# Mutations at the interface between a nanobody and a type II methyltransferase

The nanobody covered a largely helical surface of a type II methyltransferase, where leucine, methionine and phenylalanine side chains lay among charged residues and short loops offered exposed backbone. All structures and outcomes described here were computed, and none was measured in an assay.

Target sequence: MNREEVKDSVLLGDSLEIMRRIDDCIYDLIFLDPPYYLQMTPKRLKRWNNRSVPQTVREYWDAFPSFEAYDSFISSVLKEAKRLMSDTSTIWAIGTYHNIFRIGKIMQDMGFWILNDVVWIKTNPMPNWLGVRFTNSTETLIWATKGKEQKNYTYNRNLAKEFGLGKTANNVWVMKTSRGNERVRDENRKSVHPAQKPLELMKRIILSSTKEGDLILDPFAGVGTTGVAASMLGRNFTLIEKDPVYYRAMLSRFSRFGIRYTEKI

Starting nanobody sequence: QVQLVESGGGLVQAGGSLRLSCAASGSVSSITRVGWYRQAPGKERELVAAIQRRNGNTYYADSVKGRFTISRDNAKNTVYLQMNSLKPEDTAVYYCAADTLFRVDPYWGQGTQVTVSS

Predicted starting complex, target first:
């Protein structure tokens, strides 16, 4: 599939299978919010189940039986991402202490050139009920080019000044998690996606690292926050989601926001 | 800060036409998209039409396609909604809303009433 075939497109299916069908060097930005490898013992996972552990948490635990299996998956995704990146593009990956250190290592081993880590400080983090560790109040982003030799990429410094702590262009971003009217909910008013990223986060990424008309890939799209932000800001998108429930919630969200898109097979 | 003022609402007979205006002031350079929403009594607010500020791309809800036309005058910072072939079902308060670069939530106008009599 060429750039025009995937422009403003949504695809239901496996991320790697679909990415392999897309032509080389067409994306100006790639955003990766991949599945986690949750560092939980079976005992701790049972306690979460007794406290309504999210389905996504259990699915990640079951899908990756080892760090080696997780690293193999991440390496495969990053290999395809690197092929899809243009010579002026950048990539963002987000994670927590569960996975971000492995993603960063794998990116460096594959020759990605890390420009920044960005720390998202959550003003409304989940409480730590056990009290034996610090409250997890951060998520970490990695921003990179596909190689050290890449000299050209988009960085909108004057816009980035609005995001950093104290209104400077630093790498400390303070914002709330998605809540209230922003969250995508089913007919029972329950959140559809357990890890929906805030629209503000995606707007900051897009405004700081892309130009109007740029094409953005999100291969783990969830309920489509990347597509909403891209469309609002005059950028284009390719979104891939494997889960048909999240995919349909994304389409409903796009209708409510007046977002033009094409479904691709 | 962006302020939005709607005008052009009123009472019209079925089959008639109205033209709504949404004038923007303040930090208007930050506006990326302007949308018209409507809310009928007892119903949720719904998007009717939208226009991107820079490229002029438009969106229309299926219920108004072919009858409503959204347009812009960037020099006047004004967005228009031409409403033709009006039906009693189009009766609502019409709100304009502006999406901007940095905010998650749009700026809203106070609304203008459109009443279509049978």
């Amino acid at each position: 599939m060429n750039r025009e075939e995937v422009k403003d497109s949504v695809l239901l299916g496996d991320s790697l299978e679909i990415m392999r069908r897309i032509d080389d060097c067409i994306y100006d930005l790639i955003f990766l919010d991949p599945p986690y490898y949750l560092q939980m013992t079976p005992k701790r996972l049972k306690r979460w189940n007794n406290r309504s552990v999210p389905q996504t948490v259990r699915e990640y635990w079951d899908a990756f039986p080892s760090f080696e299996a997780y690293d193999s998956f991440i390496s495969s995704v990053l290999k395809e991402a690197k092929r899809l990146m243009s010579d002026t593009s950048t990539i963002w990956a987000i994670g927590t202490y569960h996975n971000i250190f492995r993603i960063g290592k794998i990116m460096q081993d594959m020759g990605f050139w890390i420009l920044n880590d960005v720390v998202w400080i959550k003003t409304n983090p989940m409480p730590n009920w056990l009290g034996v560790r610090f409250t997890n109040s951060t998520e970490t982003l990695i921003w990179a080019t596909k190689g050290k030799e890449q000299k050209n990429y988009t960085y909108n410094r004057n816009l980035a000044k609005e995001f950093g702590l104290g209104k400077t262009a630093n790498n400390v971003w303070v914002m709330k998690t998605s809540r209230g009217n922003e969250r995508v909910r089913d007919e029972n008013r329950k959140s559809v996606h357990p890890a929906q990223k805030p629209l503000e986060l995606m707007k900051r990424i897009i405004l700081s690292s892309t130009k109007e008309g740029d094409l953005i890939l999100d291969p783990f799209a969830g309920v489509g926050t990347t597509g909403v932000a891209a469309s609002m800001l005059g950028r284009n998108f390719t979104l891939i989601e494997k889960d048909p429930v999240y995919y349909r919630a994304m389409l409903s969200r796009f209708s409510r926001f007046g977002i033009r898109y094409t479904e691709k097979i | 800060q962006v302020q939005l003022v709607e005008s052009g609402g009123g009472l019209v007979q079925a089959g008639g036409s109205l033209r709504l205006s949404c004038a923007a002031s303040g930090s208007v350079s930050s506006i990326t998209r302007v949308g018209w929403y409507r809310q009928a009594p007892g119903k949720e607010r719904e998007l009717v039409a939208a226009i991107q500020r820079r490229n002029g791309n438009t969106y229309y809800a299926d219920s108004v396609k072919g009858r409503f036309t959204i347009s812009r005058d960037n020099a006047k910072n004004t967005v228009y909604l031409q409403m033709n072939s009006l039906k009693p079902e189009d009766t609502a308060v019409y709100y304009c809303a502006a999406d901007t670069l940095f905010r998650v939530d749009p700026y809203w106008g106070q609304g203008t009433q459109v009443t279509v009599s049978s």

Residues are numbered sequentially along each chain, without an antibody numbering scheme. Each round mutated the nanobody and compared the result with the baseline, the best design up to that point.

## Round 1: S30->R

S30, in CDR1, had no stable contact with the target. The S30->R variant was predicted to bind more avidly than the starting design and became the baseline. The arginine only grazed target E162, but bringing a positive charge near that carboxylate may have helped.

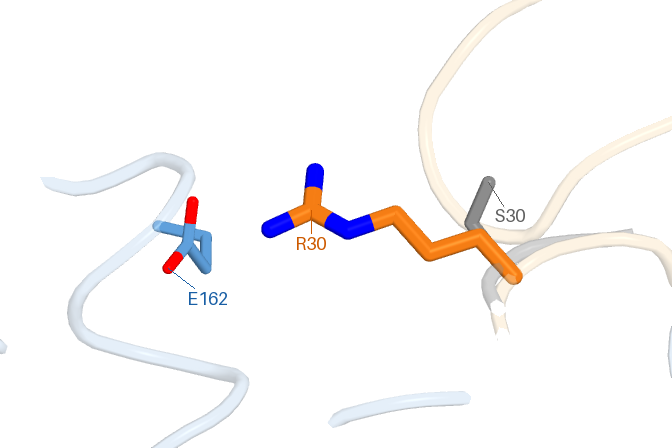
S30->R near target E162, with the old side chain in gray, the new one in orange and target residues in blue. The close-ups each come from a single predicted structure, whose polar contacts are dashed; the description keeps to bonds found in a majority of the models.

## Round 2: T32->I

T32, also in CDR1, hydrogen-bonded to the backbone of target M232. In the prediction, T32->I made the binder far inferior to the baseline. Isoleucine rested against M232 without that bond, and binder L101 gained contact with target L207. The larger, nonpolar side chain probably fitted poorly so close to the target backbone.

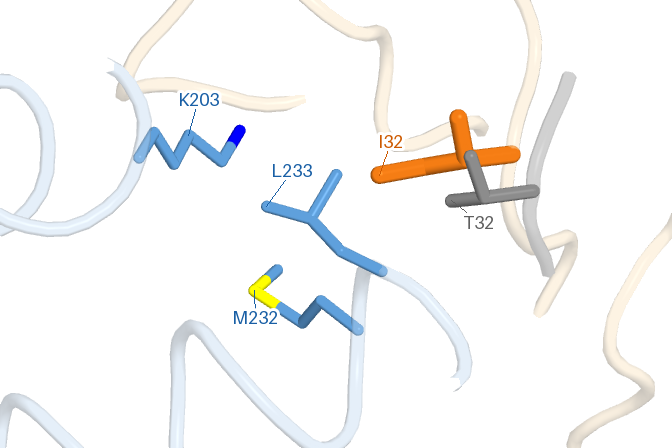
T32->I with target K203, M232 and L233.

## Round 3: L101->M

L101, in CDR3, formed a backbone hydrogen bond with target K203. Swapped into the baseline, L101->M boosted predicted binding and was carried forward. Methionine lay against target L207, and binder R30 now formed a salt bridge with target E162. A flexible, unbranched hydrophobic chain may have let the loops settle more favorably.

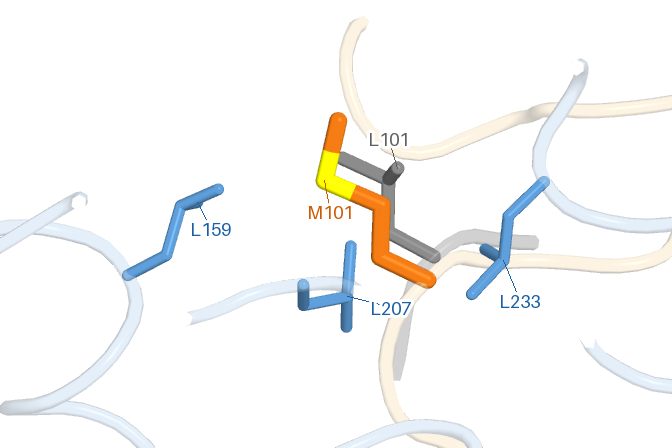
L101->M with target L159, L207 and L233.

## Round 4: T100->G

The neighboring T100 also hydrogen-bonded to target K203 through its backbone. The computed effect of T100->G was neutral, and threonine stayed. Glycine preserved the bond, which needs no side chain, suggesting that the threonine side chain contributed little.

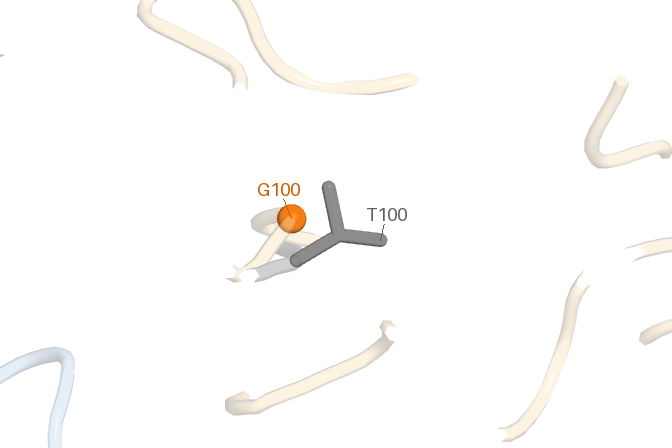
T100->G, with no target residue near enough to be drawn.

## Round 5: T32->I

The isoleucine mutation was repeated on the baseline containing M101, where T32 still bonded to the backbone of target M232. Under T32->I, predicted affinity went down. Isoleucine touched target M232 and L233, and binder D99 also met M232, but the added contact apparently did not offset a poorer fit.

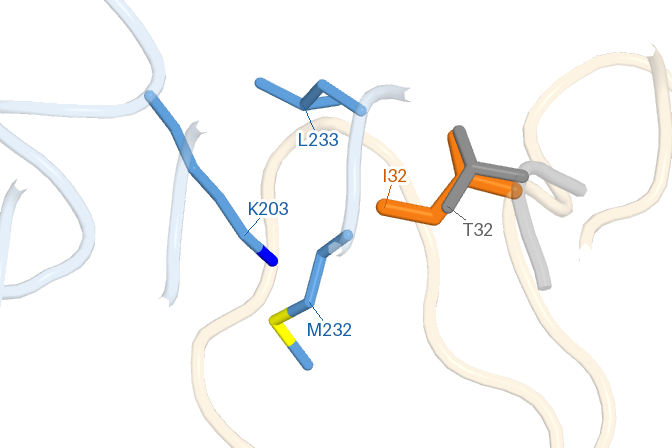
T32->I with target K203, M232 and L233.

## Round 6: Y59->Q

Y59, in CDR2, lay against target G258. The Y59->Q variant was predicted to bind far less avidly than the baseline. Glutamine contacted target R260 instead, while binder L47 met G258 and binder D99 met M232. Glycine leaves a flat stretch of backbone exposed, which an aromatic ring probably covered better than a slender polar chain.

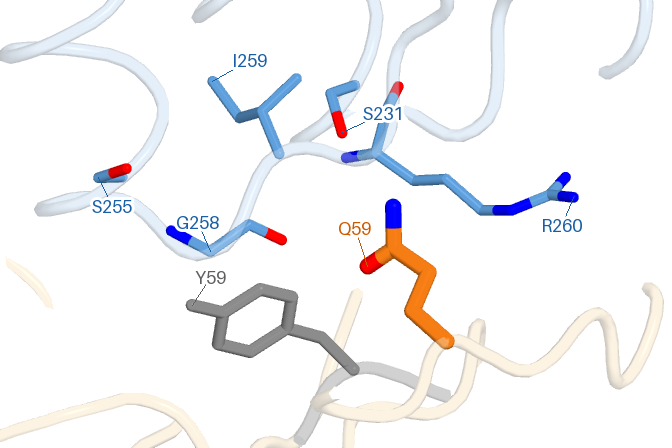
Y59->Q with target S231, S255, G258, I259 and R260.

## Round 7: R54->G

R54, in CDR2, rested against target E212 and formed a salt bridge with it. R54->G left the binder on par with the baseline in predicted binding and was not adopted. Glycine scarcely reached E212, so the bridge seemed dispensable, as ion pairs exposed to water often are.

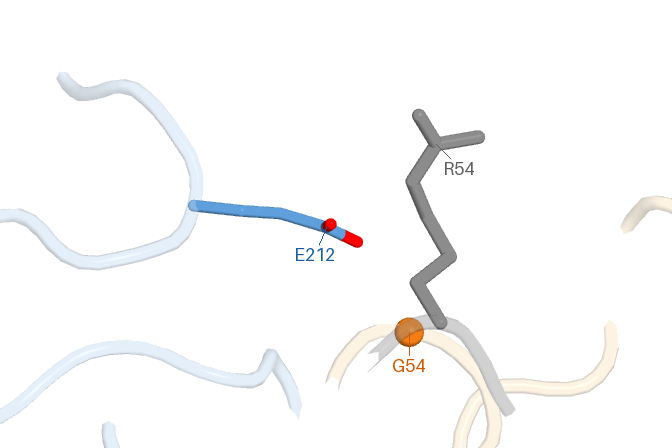
R54->G with target E212.

## Round 8: Y59->W

Y59, still resting on target G258, was next replaced with tryptophan. Y59->W strengthened modelled binding and entered the baseline. The indole covered G258 and extended to target S255 and R260. Together with the glutamine result, this suggested that the site rewarded a broad aromatic face.

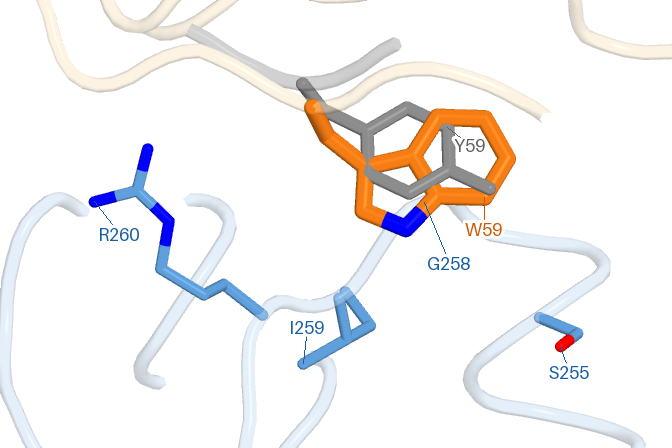
Y59->W with target S255, G258, I259 and R260.

## Round 9: T32->I

With W59 in place, T32 retained its hydrogen bond to the backbone of target M232. The computed effect of T32->I, judged against this baseline, was a reduction in binding. Isoleucine again lay against target M232 and L233. A penalty in three backgrounds pointed to a local cause.

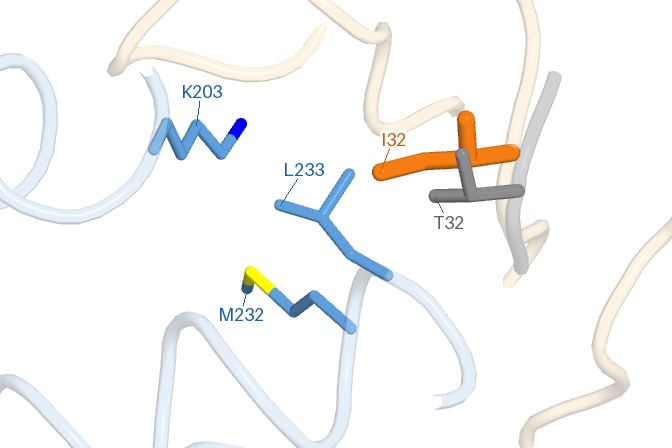
T32->I with target K203, M232 and L233.

## Round 10: Q52->N

Q52, in CDR2, hydrogen-bonded to the backbone of target S231. Under Q52->N, predicted affinity held steady, and glutamine was retained. The shorter amide lost the bond and only brushed target S231, M232 and G234, implying that the bond added little.

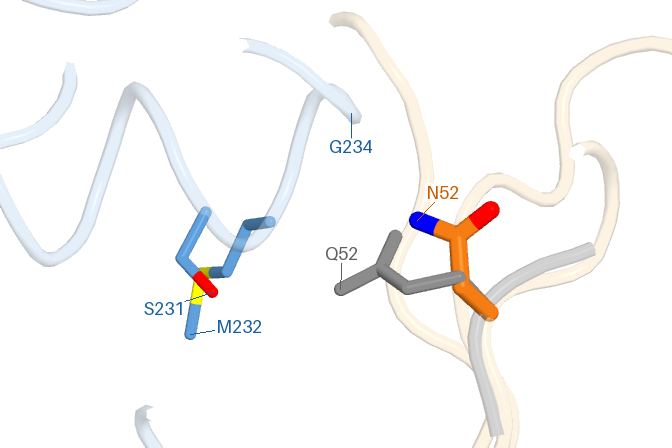
Q52->N with target S231, M232 and G234.

## Round 11: M101->K

In the baseline, M101 contacted target L207 and made a backbone hydrogen bond with target K203. The M101->K variant was expected to bind less avidly. Lysine still reached L207, and binder V104 gained contact with target L199, but the hydrogen bond and the bridge from binder R30 to E162 disappeared. A positive charge was probably unwelcome beside a leucine and close to K203.

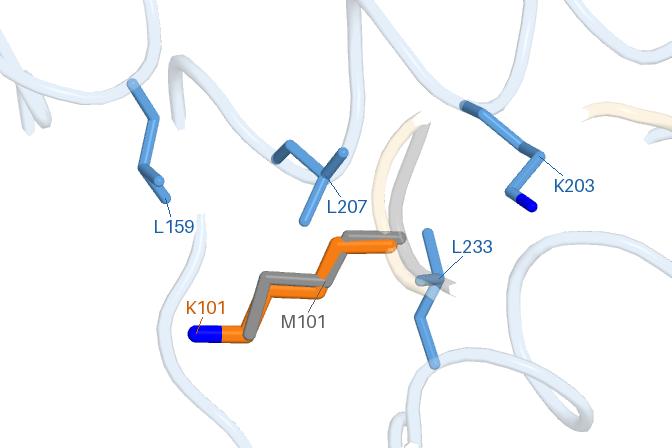
M101->K with target L159, K203, L207 and L233.

## Round 12: R54->F

R54, paired with target E212, was exchanged for an aromatic residue. R54->F left predicted binding on par with the baseline, which kept its arginine. Phenylalanine lay against E212 without a salt bridge, further suggesting that charge mattered little here.

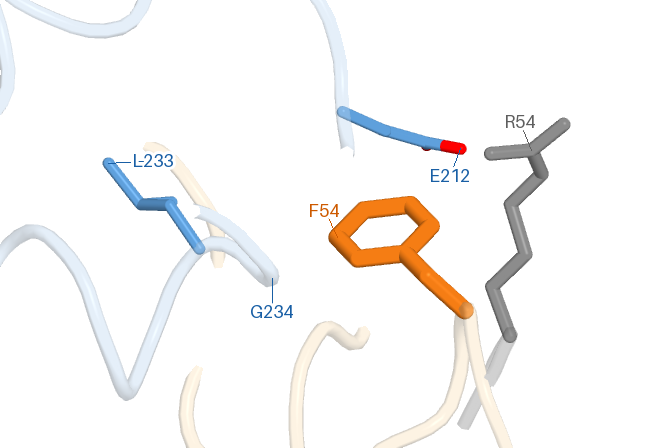
R54->F with target E212, L233 and G234.

## Round 13: F102->Y

F102, in CDR3, nestled against target E162, F163 and L207. Introduced into the baseline, F102->Y impaired predicted binding. Tyrosine kept the same partners, but binder R30 lost its salt bridge with E162. The added hydroxyl may have disturbed that pair or been costly to bury in a mostly hydrophobic site.

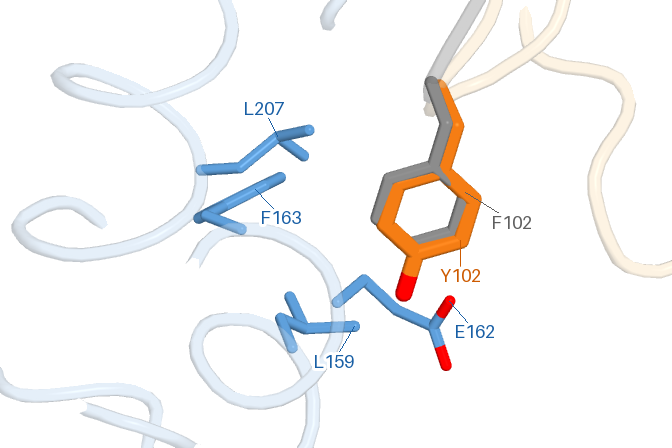
F102->Y with target L159, E162, F163 and L207.

## Round 14: R33->L

R33, in CDR1, hydrogen-bonded to the backbone of target F257 and G258. The computed effect of R33->L was a large reduction in binding. The variant could not be placed reliably on the target, so its contacts were unknown. Leucine lacks arginine's reach and hydrogen-bond donors, and the mutation plausibly removed an anchor.

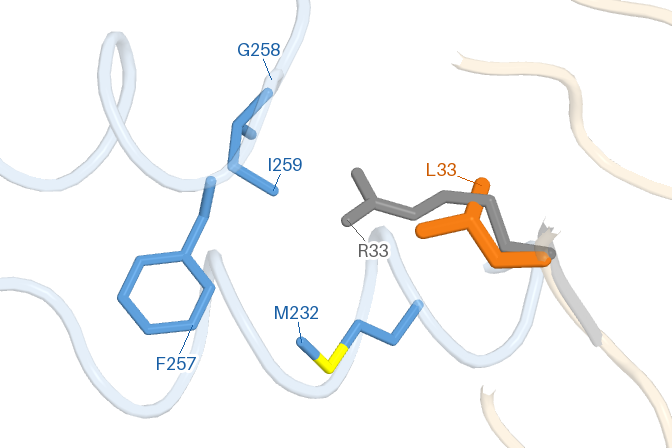
R33->L laid onto the baseline pose, with target M232, F257, G258 and I259.

## Round 15: T32->A

T32, bonded to the backbone of target M232, was this time replaced by a smaller residue. Under T32->A, predicted affinity was essentially unchanged, and threonine remained. Alanine made only glancing contact with target M232 and L233. Since it too lacks a hydroxyl, the isoleucine penalty more likely arose from bulk than from the missing hydrogen bond.

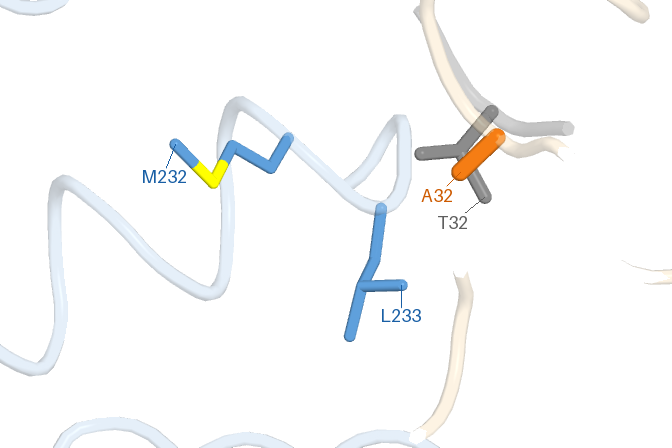
T32->A with target M232 and L233.

## Round 16: R54->S

Serine was substituted for R54, the salt-bridge partner of target E212. The R54->S variant was predicted to bind about as well as the baseline and was not kept. Serine still touched E212, and binder Q52 gained contact with target G234. Side-chain length seemed to matter as little as charge.

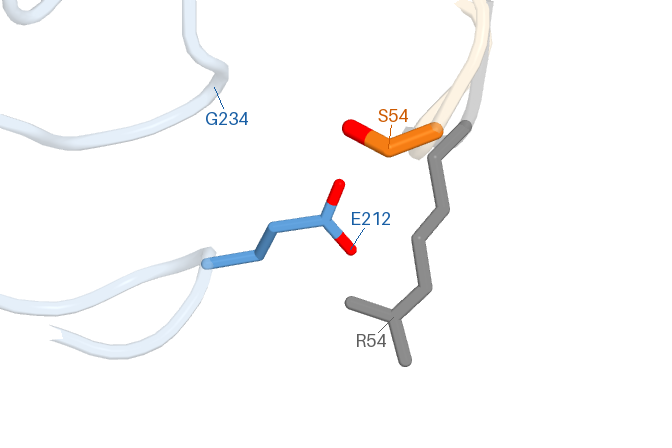
R54->S with target E212 and G234.

## Round 17: R54->N

The same arginine, still paired with target E212, was changed to asparagine. R54->N left the binder level with the baseline in predicted binding, so R54 stayed. Asparagine lay against E212 and hydrogen-bonded to it, while binder V104 met target L199. The new bond apparently counted for no more than the bridge it replaced.

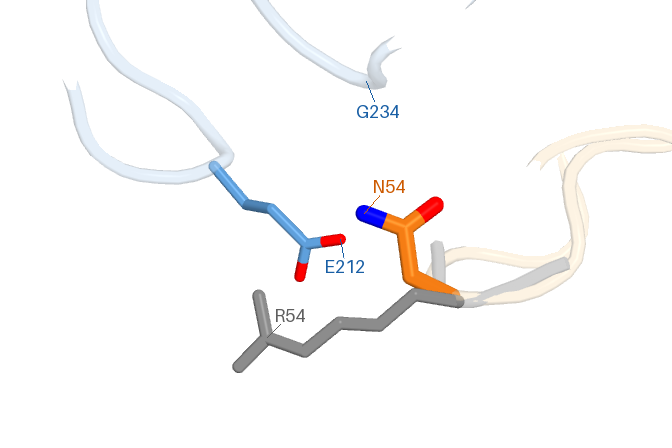
R54->N with target E212 and G234.

## The resulting design

The best design combined S30->R/L101->M/Y59->W. It was predicted to bind far better than the starting nanobody, and its interface was modelled with confidence.

Final nanobody sequence: QVQLVESGGGLVQAGGSLRLSCAASGSVSRITRVGWYRQAPGKERELVAAIQRRNGNTWYADSVKGRFTISRDNAKNTVYLQMNSLKPEDTAVYYCAADTMFRVDPYWGQGTQVTVSS

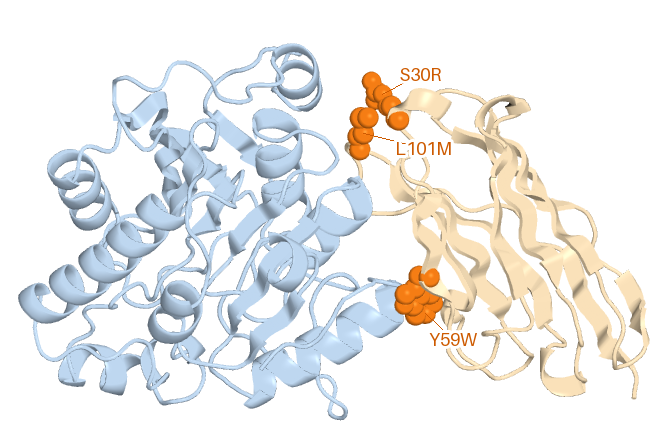
The final complex, with the target in pale blue, the nanobody in pale orange and side chains that differ from the start as orange spheres.

## What the target wants from a binder

The predictions favored a binder that engaged two regions. At the target loop around G258, they favored arginine at binder position 33, bonding to the backbone of F257 and G258, and a broad aromatic residue at 59, with tryptophan the best of those tried. On the helical patch around target L207, they favored uncharged, hydrophobic side chains, namely methionine at 101 and phenylalanine at 102, with arginine at 30 nearby to pair with target E162. The CDR3 backbone at 100, 101 and 103 also hydrogen-bonded to target K203.

Binder position 32 appeared to need a small residue, either threonine or alanine. Position 54 tolerated every replacement tried despite its salt bridge, while 52 accepted asparagine and 100 accepted glycine. The predictions argued against isoleucine at 32, lysine at 101 and tyrosine at 102, and strongly against leucine at 33 and glutamine at 59.